The target is a bacterial type II secretion system protein GspG C-terminal domain-containing protein.

Target sequence: MKMKQLALALLLISSLTACKAAEDAQKTIEEGAKLTTGQIDRAKVLSDLTQITGALATYRMQNEKYPDSLKDLNLSLNYPQDLEYDAKTGNVRSKTFPDL

Starting antibody Fv, with VH and VL each numbered sequentially: VH: QVQLTESGPGLVAPSQSLSITCTVSGFSLTKYFVHWVRQPPGKGLEWLVVIASNGGTYYNSALKSRLSISKDNSKSQVFLKMNSLQTDDTAMYYCARDLVMDYWGQGTTLTVSS VL: DIELTQSPATLSVTPGDSVSLSCRASQSLQFALHWYQQKSHESPRLLIKYAYIPESGIPSRFSGSGSGTDFTLSINSVETEDFGMYFCQQNIGLEFTFGGGTKLEIK

Computed backbone of the complex, before any changes:
């Protein structure tokens, strides 16, 4: 009985580890494919920038400063790696679409 | 259903102080910002003050010395106090919800007259 | 202090015309610019938030554009119910400044 419970726990841990590794590999492949094709969607970048603008405004009003990182906003962004953020000014811009 | 309702004295003499109340329903003051905005007759909108969900307050710098805002979360009420009233404080006074003012009250008129 | 300048002060149009209302800021707002409509004897109504996002229930003929310092509210095929005042408002700073407004009136 204890050996069966131990075997089930090891299978669950091993399965979760393999799932996470597959997810990480999938994300790496997807990010590489986007960079290779050069197809960062302008409309999705605009959606990211407008969400961030709103979240930064709320954060500043509640904390009297901008967050140290955009991660502190707890947003689901389309292209977080395409964004440059200055915590001193609260400025955010897209690397791909700097004219936005 | 979200509602905001302003109430105040209507007519006040110059140099007096005033309190107006925004009573809200359909949302919690612990989760939403509330603003006061005024509009003199035939003129545009002037933002006065906001109270944040956490109780922080931010004022129009030109009027800061005469204004205060407070709230009672349990009564769903937001209060605006104004000191040293003058005739050019005559306006419609609105309260509005959230950081981007998505819901507005119907307003209450304040007339400052001798 | 952030100043918002709306132009023109008045637009006289015939129903069916398409129009654009301008709002210019004294410094960058990024996307923190919002548009409100106020009809005669009514409270203001939020139309467009964060330059581009229509509020729920807003007719599709209303759209917003711009970022930074130059913003536009567009109304395609103006209807008789659209006449009134239009205000822009910013919230990038700690003060929530309104523009002076544009009056949309029948020609």
């Amino acid at each position: 009985m204890k050996m069966k419970q131990l075997a089930l726990a090891l299978l669950l841990i091993s399965s979760l580890t393999a799932c996470k590794a597959a997810e990480d590999a999938q994300k790496t492949i997807e990010e590489g494919a986007k960079l290779t094709t050069g197809q960062i969607d302008r409309a999705k970048v605009l959606s990211d920038l407008t969400q961030i603008t709103g979240a930064l405004a709320t954060y500043r009003m509640q904390n009297e400063k901008y967050p140290d990182s955009l991660k502190d906003l707890n947003l689901s962004l389309n292209y977080p790696q395409d964004l440059e953020y200055d915590a001193k000014t609260g400025n955010v811009r897209s690397k791909t679409f700097p004219d936005l | 259903q979200v509602q905001l309702t302003e109430s105040g004295p209507g007519l006040v003499a110059p140099s007096q102080s005033l309190s107006i109340t925004c009573t809200v329903s359909g949302f919690s003051l612990t989760k939403y910002f509330v603003h006061w905005v005024r509009q003199p007759p035939g003129k545009g909108l002037e933002w006065l003050v906001v109270i944040a969900s956490n109780g922080g307050t931010y004022y129009n710098s030109a009027l800061k010395s005469r204004l205060s805002i407070s709230k009672d979360n349990s009564k769903s009420q937001v209060f605006l106090k104004m000191n040293s009233l003058q005739t050019d404080d005559t306006a419609m006074y609105y309260c509005a919800r959230d950081l981007v003012m998505d819901y507005w009250g119907q307003g209450t008129t304040l007339t400052v007259s001798s | 202090d952030i100043e918002l300048t709306q132009s023109p002060a008045t637009l006289s149009v015939t129903p069916g015309d398409s129009v654009s209302l301008s709002c210019r800021a004294s410094q960058s707002l990024q996307f923190a610019l919002h548009w409100y409509q106020q009809k005669s004897h009514e409270s203001p109504r939020l139309l467009i938030k964060y330059a581009y996002i229509p509020e729920s229930g807003i007719p599709s003929r209303f759209s917003g554009s711009g970022s930074g310092t130059d913003f536009t509210l567009s109304i395609n095929s103006v209807e008789t119910e659209d006449f009134g005042m239009y205000f822009c408002q910013q919230n990038i700073g700690l003060e929530f400044t309104f523009g002076g407004g544009t009056k949309l009136e029948i020609k």

All structures and binding outcomes here are computational predictions, and none has been measured.

## Round 1: VL F31N

Q: VL F31, in CDR-L1, rests against target L46, L49, T50, T53 and L100. What happens when F31N replaces its ring with a small amide?

A: The substitution is predicted to be deleterious, and the starting design remains the current lead. The variant cannot be placed reliably on the target, so its contacts are unknown. Asparagine is probably too short and polar to cover this leucine-rich patch.

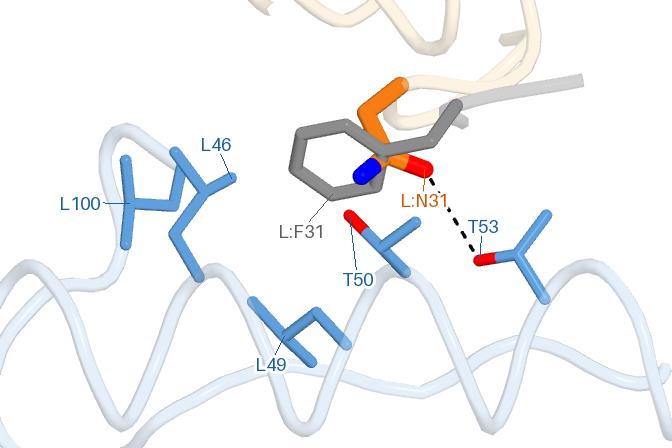
VL F31N beside target L46, L49, T50, T53 and L100, with the old side chain gray, the new one orange and target residues blue. Each close-up shows one of several predicted models, with close polar atoms joined by dashes; the discussion ignores those that don't recur across predictions.

## Round 2: VL Q30L

Q: VL Q30 hydrogen-bonds to the backbone of target G90 and V92. How does the similarly sized but nonpolar Q30L fare?

A: It is predicted to be deleterious and is dropped. Leucine only grazes target T53, G90 and N91, and the hydrogen bond from VH S53 to target Q62 also disappears. The likely cost is that a hydrocarbon side chain cannot pair with the polar backbone of the target's strand.

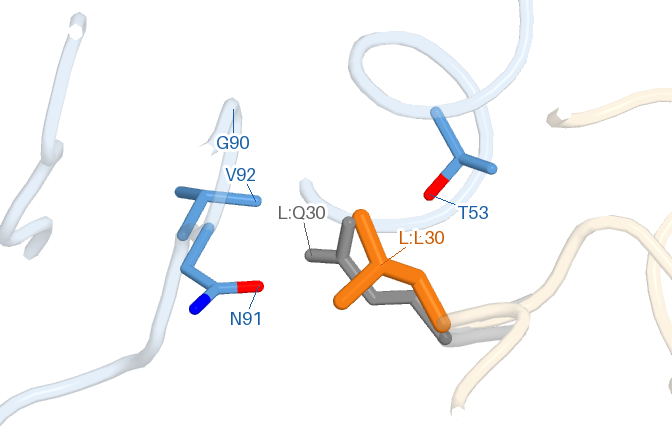
VL Q30L with target T53, G90, N91 and V92.

## Round 3: VL F31D/G93S

Q: VL F31 covers the target's leucine patch, while VL G93, in CDR-L3, just brushes target M61. What does F31D/G93S do?

A: The pair is predicted to be strongly deleterious, so the current lead stands. No dependable bound arrangement emerges. Burying a short, charged aspartate among leucines is a plausible cause, although its effect cannot be separated from that of G93S.

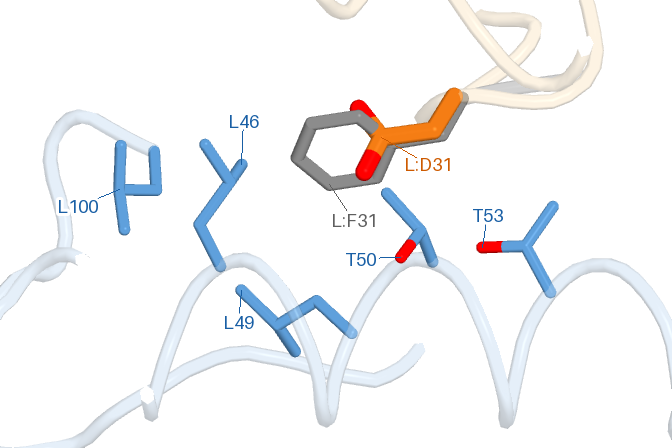
VL F31D, overlaid on the earlier design's pose, with target L46, L49, T50, T53 and L100.

## Round 4: VH Y58M and VL Q30F

Q: VH Y58, in CDR-H2, lies against target M61 and hydrogen-bonds to its backbone; VL Q30 bonds to the backbone of target G90 and V92. What follows from VH Y58M with VL Q30F?

A: The prediction is strongly deleterious, and neither substitution is kept. How this variant sits on the target is uncertain. Both new side chains lack the groups that made those hydrogen bonds, so either or both could be responsible.

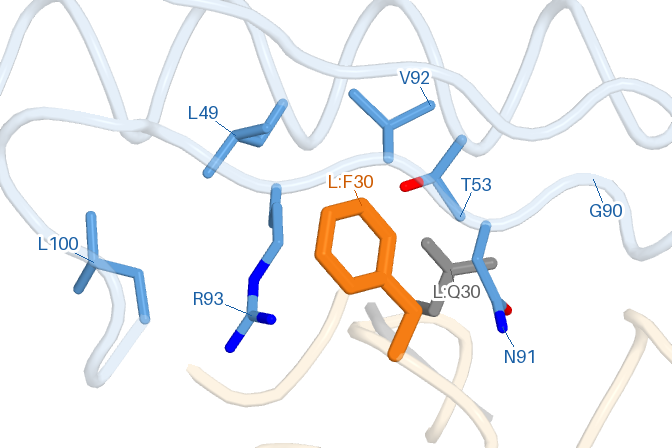
VL Q30F with target L49, T53, G90, N91, V92, R93 and L100.

## Round 5: VL A32G/N91G

Q: VL A32 lightly contacts target T53, and VL N91 lightly contacts target A57. What if A32G/N91G removes both side chains?

A: This is predicted to be neutral, leaving the current lead unchanged. The glycines keep the same faint contacts, and VL L94 now settles against target M61. The two original side chains seem to contribute little.

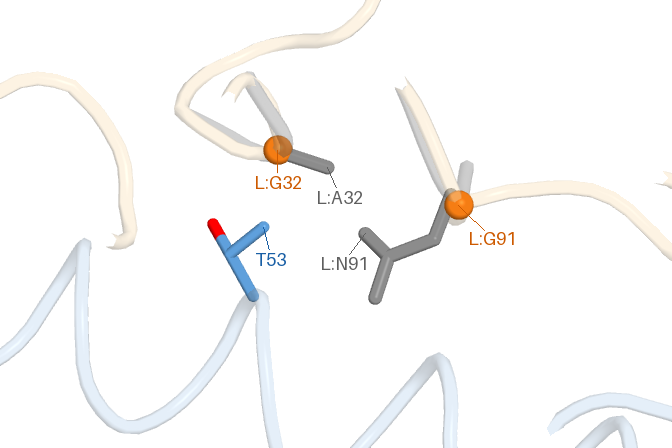
VL A32G/N91G with target T53.

## Round 6: VH N54Q and VL F31L/L94S

Q: VH N54 skims target Q62, VL L94 skims target R60 and M61, and VL F31 spans the leucine patch. How does VH N54Q with VL F31L/L94S compare?

A: The combination is predicted to be neutral and is not carried forward. VL L31 packs against only target L46 and L49, VH Q54 fits more closely against target Q62, and VL S94 stays peripheral. Leucine may preserve enough hydrophobic contact at VL 31, though the other substitutions could mask a loss.

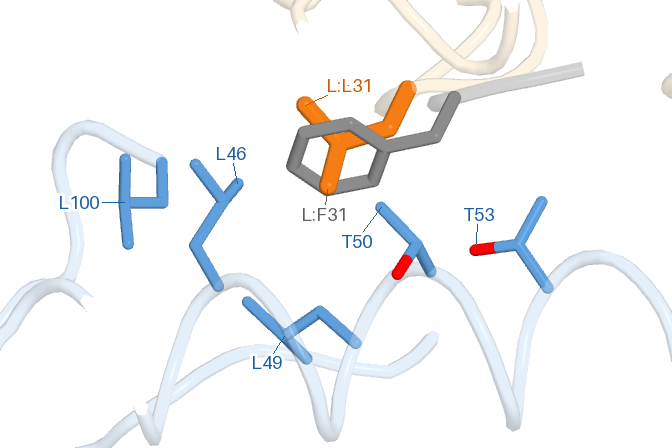
VL F31L with target L46, L49, T50, T53 and L100.

## Round 7: VH A52T

Q: VH A52, in CDR-H2, has no consistent contact with the target. What is the effect of A52T?

A: It is predicted to be beneficial, and the variant becomes the current lead. Threonine just reaches target M61, while VL L94 gains packing against target R60. The larger, branched side chain may fill space or steady the loop, but such modest contacts explain the gain only in part.

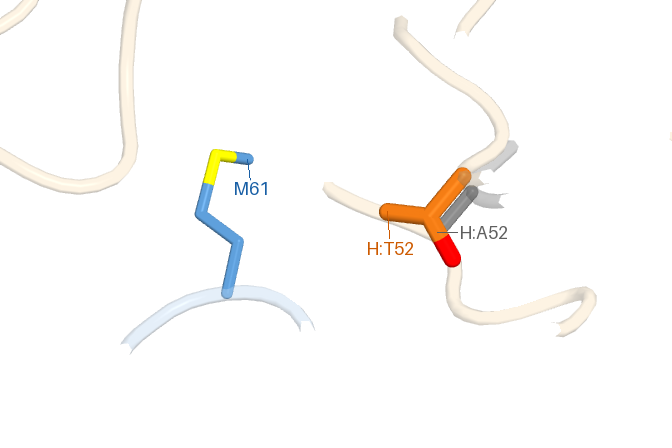
VH A52T with target M61.

## Round 8: VL Q30I

Q: In the current lead, VL Q30 hydrogen-bonds to the backbone of target V92. What does Q30I change?

A: Isoleucine is predicted to be deleterious, so glutamine stays. VL I30 makes only glancing contact with target T53, and neighboring VL F31 loses its packing on that residue. As with leucine, the missing backbone hydrogen bond is the probable reason.

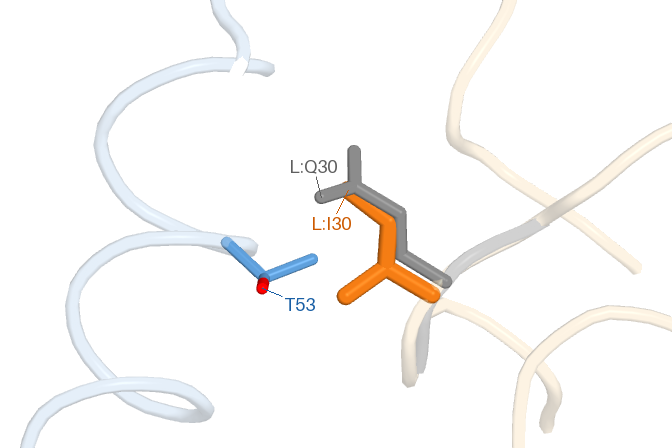
VL Q30I with target T53, the old binder overlaid on the new pose.

## Round 9: VH F33W and VL Y52L

Q: VH F33, in CDR-H1, presses against target M61 and Q62, and VL Y52, in CDR-L2, against target L46. What comes of VH F33W with VL Y52L?

A: Together they are predicted to be strongly deleterious and are discarded. The modelled complex is too uncertain to supply contacts. Tryptophan might crowd target M61, or leucine might fail to replace the tyrosine's broad surface; this round cannot distinguish the two.

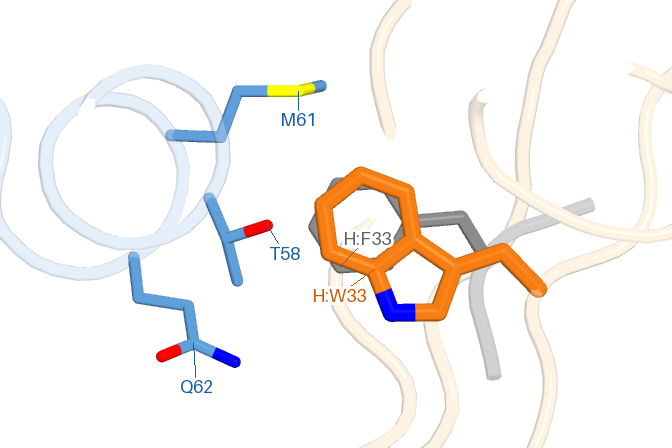
VH F33W with target T58, M61 and Q62.

## Round 10: VH G56N/V100T and VL F96H

Q: Neither VH G56 nor VH V100 contacts the target steadily, while VL F96, in CDR-L3, leans on target M61. How does VH G56N/V100T with VL F96H fare?

A: The set is predicted to be beneficial, and all three join the current lead. VH N56 hydrogen-bonds to the backbone of target M61 and Q62, VL H96 still meets target M61, and VH T100 remains without a steady contact. Nearby, VH F33 gains packing on target T58 and VH T52 on target M61, while the VH N54 backbone bonds to target Q62. The new hydrogen bonds near the end of the target helix are a plausible explanation, but no single substitution is isolated.

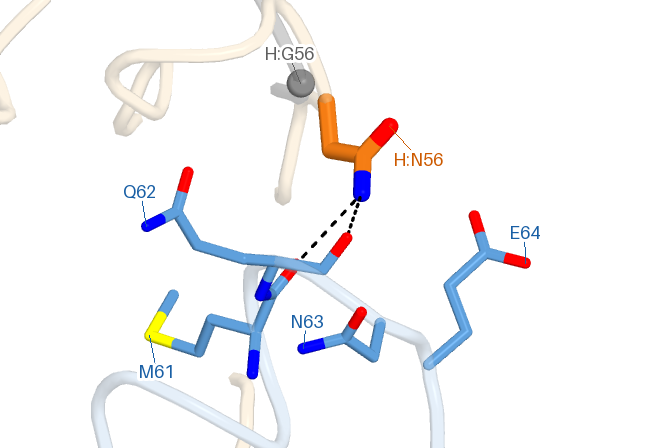
VH G56N with target M61, Q62, N63 and E64.

## Round 11: VL L29I/I92F

Q: VL L29 makes no lasting target contact, and VL I92 only brushes target R60 and Y66. What happens with L29I/I92F?

A: This pair is predicted to be beneficial and is carried into the current lead. VL I29 still lacks a steady contact, VL F92 extends the light contacts to target T89, G90 and N91, and VL Q30 now packs against target N91. The ring may fill a gap beside the strand, or isoleucine may adjust CDR-L1.

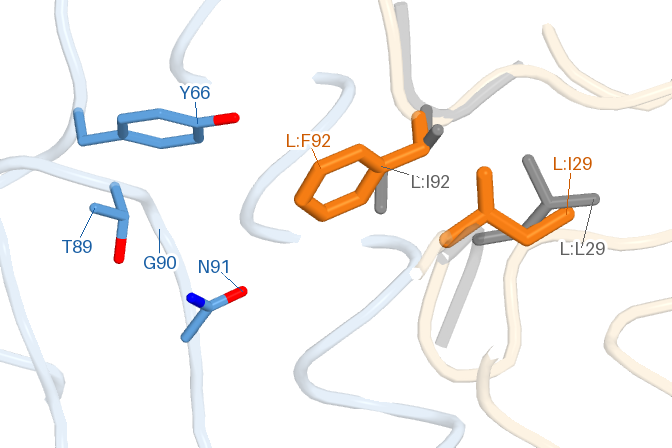
VL L29I/I92F with target Y66, T89, G90 and N91.

## Round 12: VH S53N

Q: VH S53 now has only marginal contact with target Q62. What does S53N do?

A: The substitution is predicted to be neutral, and serine is retained. VH N53 forms a hydrogen bond to target Q62, but the VH N54 backbone loses its own bond to that residue. One interaction apparently replaces another.

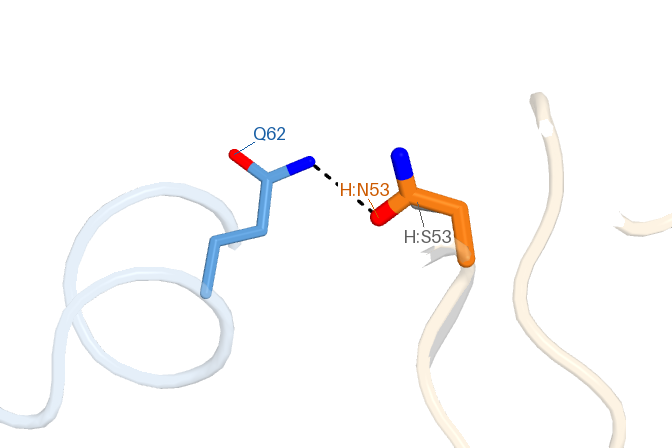
VH S53N with target Q62.

## Round 13: VH N56S/Y58F and VL F31R

Q: VH N56 and Y58 hydrogen-bond to the target backbone around M61, and VL F31 occupies the leucine patch. What results from VH N56S/Y58F with VL F31R?

A: The net effect is predicted to be neutral, so the current lead holds. VH positions 54, 56 and 58 lose their bonds to the target backbone, though VH F58 still rests on target M61. VL R31 lies along target L49 and T53 and hydrogen-bonds to T53 and the backbone of target V92 and L100. Packing also appears between VH T52 and target Q62, VH L99 and target G54, and VL I53 and target L46. Gains may offset losses, with arginine's long hydrocarbon stem partly standing in for the ring.

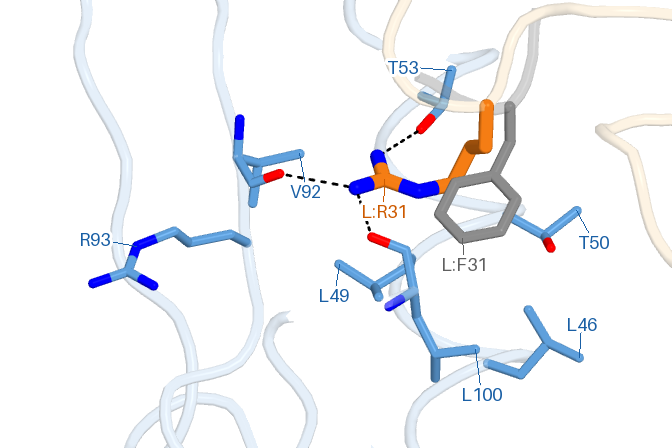
VL F31R with target L46, L49, T50, T53, V92, R93 and L100.

## Round 14: VL Q30R/F92W

Q: VL Q30 bonds to the backbone of target G90 and V92 and rests on target N91; VL F92 loosely contacts target R60, Y66 and T89 to N91. How does Q30R/F92W compare?

A: It is predicted to be neutral and is set aside. VL R30 keeps the bond to target V92, and VL W92 nestles against target T53, L56, Y66 and G90. That added packing may be balanced by what VL 30 gives up and by VL Y50 losing its packing on target T53.

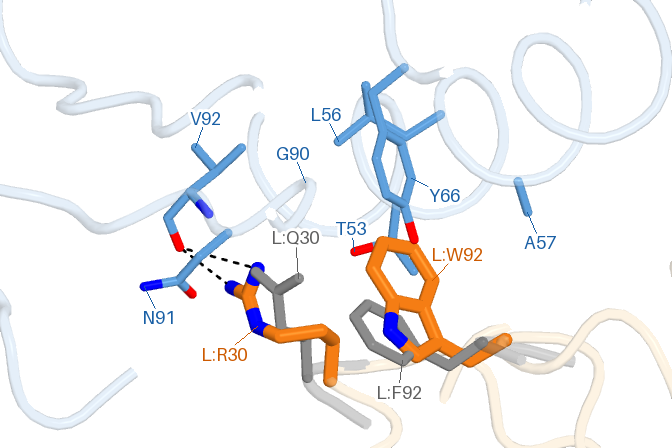
VL Q30R/F92W with target T53, L56, A57, Y66, G90, N91 and V92.

## Round 15: VL Q30N

Q: VL Q30 reaches the backbone of target G90 and V92. What if Q30N shortens it by one carbon?

A: The shorter amide is predicted to be neutral, and the current lead is unchanged. VL N30 bonds to the backbone of target G90 and packs against target T53, while VL F92 gains packing on target G90. Keeping a hydrogen bond to this strand seems to be what the tolerated residues at VL 30 share.

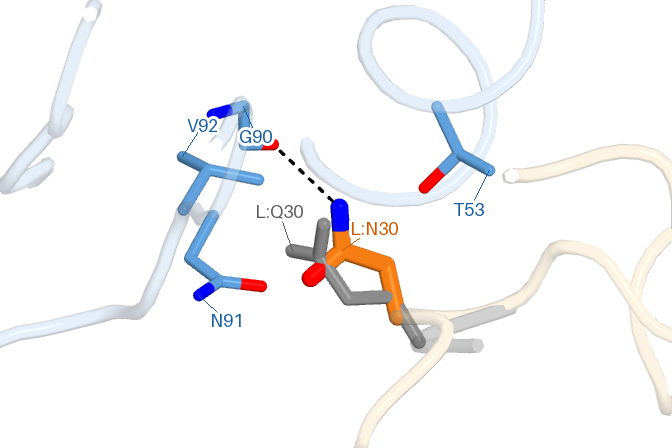
VL Q30N with target T53, G90, N91 and V92.

## Round 16: VL F31S

Q: VL F31 still sits against target L46, L49, T50, T53 and L100. What is the effect of F31S?

A: Serine is predicted to be deleterious, so phenylalanine stays. Only a faint contact with target T53 survives, and VL Q30 loses its bond to the backbone of target G90. Like asparagine and aspartate, serine probably offers too little nonpolar surface for this patch.

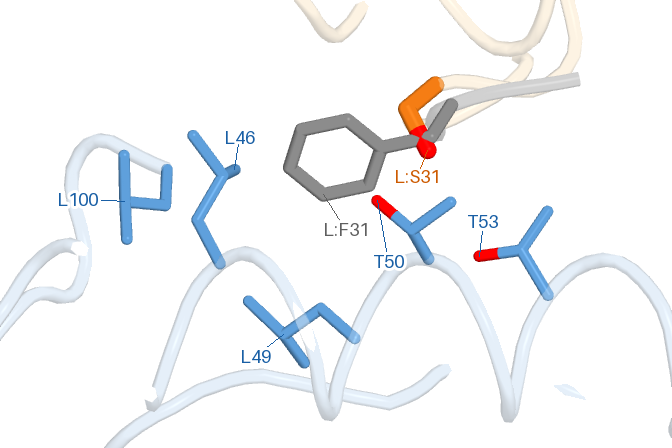
VL F31S with target L46, L49, T50, T53 and L100.

## The final design and what the predictions favor

The best design is the lead from round 11, carrying VH A52T/G56N/V100T and VL L29I/I92F/F96H. It is predicted to bind far better than the starting design, and its interface is modelled with confidence.

Final sequence: VH: QVQLTESGPGLVAPSQSLSITCTVSGFSLTKYFVHWVRQPPGKGLEWLVVITSNGNTYYNSALKSRLSISKDNSKSQVFLKMNSLQTDDTAMYYCARDLTMDYWGQGTTLTVSS VL: DIELTQSPATLSVTPGDSVSLSCRASQSIQFALHWYQQKSHESPRLLIKYAYIPESGIPSRFSGSGSGTDFTLSINSVETEDFGMYFCQQNFGLEHTFGGGTKLEIK

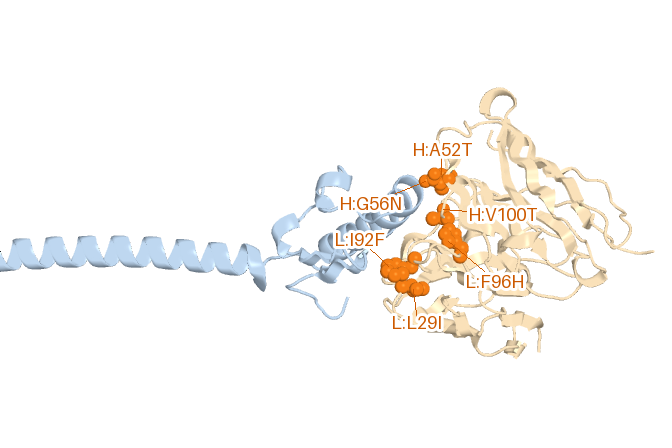
The final complex, with the target pale blue, the binder pale orange and side chains that differ from the start as orange spheres.

At the target's L46, L49 and L100 patch, the predictions favor ample nonpolar surface at VL 31. Phenylalanine serves well, leucine and arginine are tolerated in the combinations tried, and short polar or acidic residues are best avoided. The aromatic VL Y50 and Y52 cover the adjoining helix surface.

Along target G90 to V92, they favor a hydrogen-bonding side chain at VL 30, such as glutamine or asparagine, over a hydrophobic one. An aromatic residue at VL 92 fits nearby, though its predicted benefit is seen only together with VL L29I.

Around target M61 and Q62, they favor packing from VH F33, T52 and Y58 and VL H96, with hydrogen bonds from VH N54, N56 and Y58. VH L99 and VL L94 add nonpolar contact with target A57 and R60, respectively. Replacing VH F33, VH Y58 or VL Y52 calls for caution, since F33W, Y58M and Y52L each appear in a strongly deleterious pair. The predicted gains all keep these three rings, VL Q30 and VL F31 in place while adding contacts around them.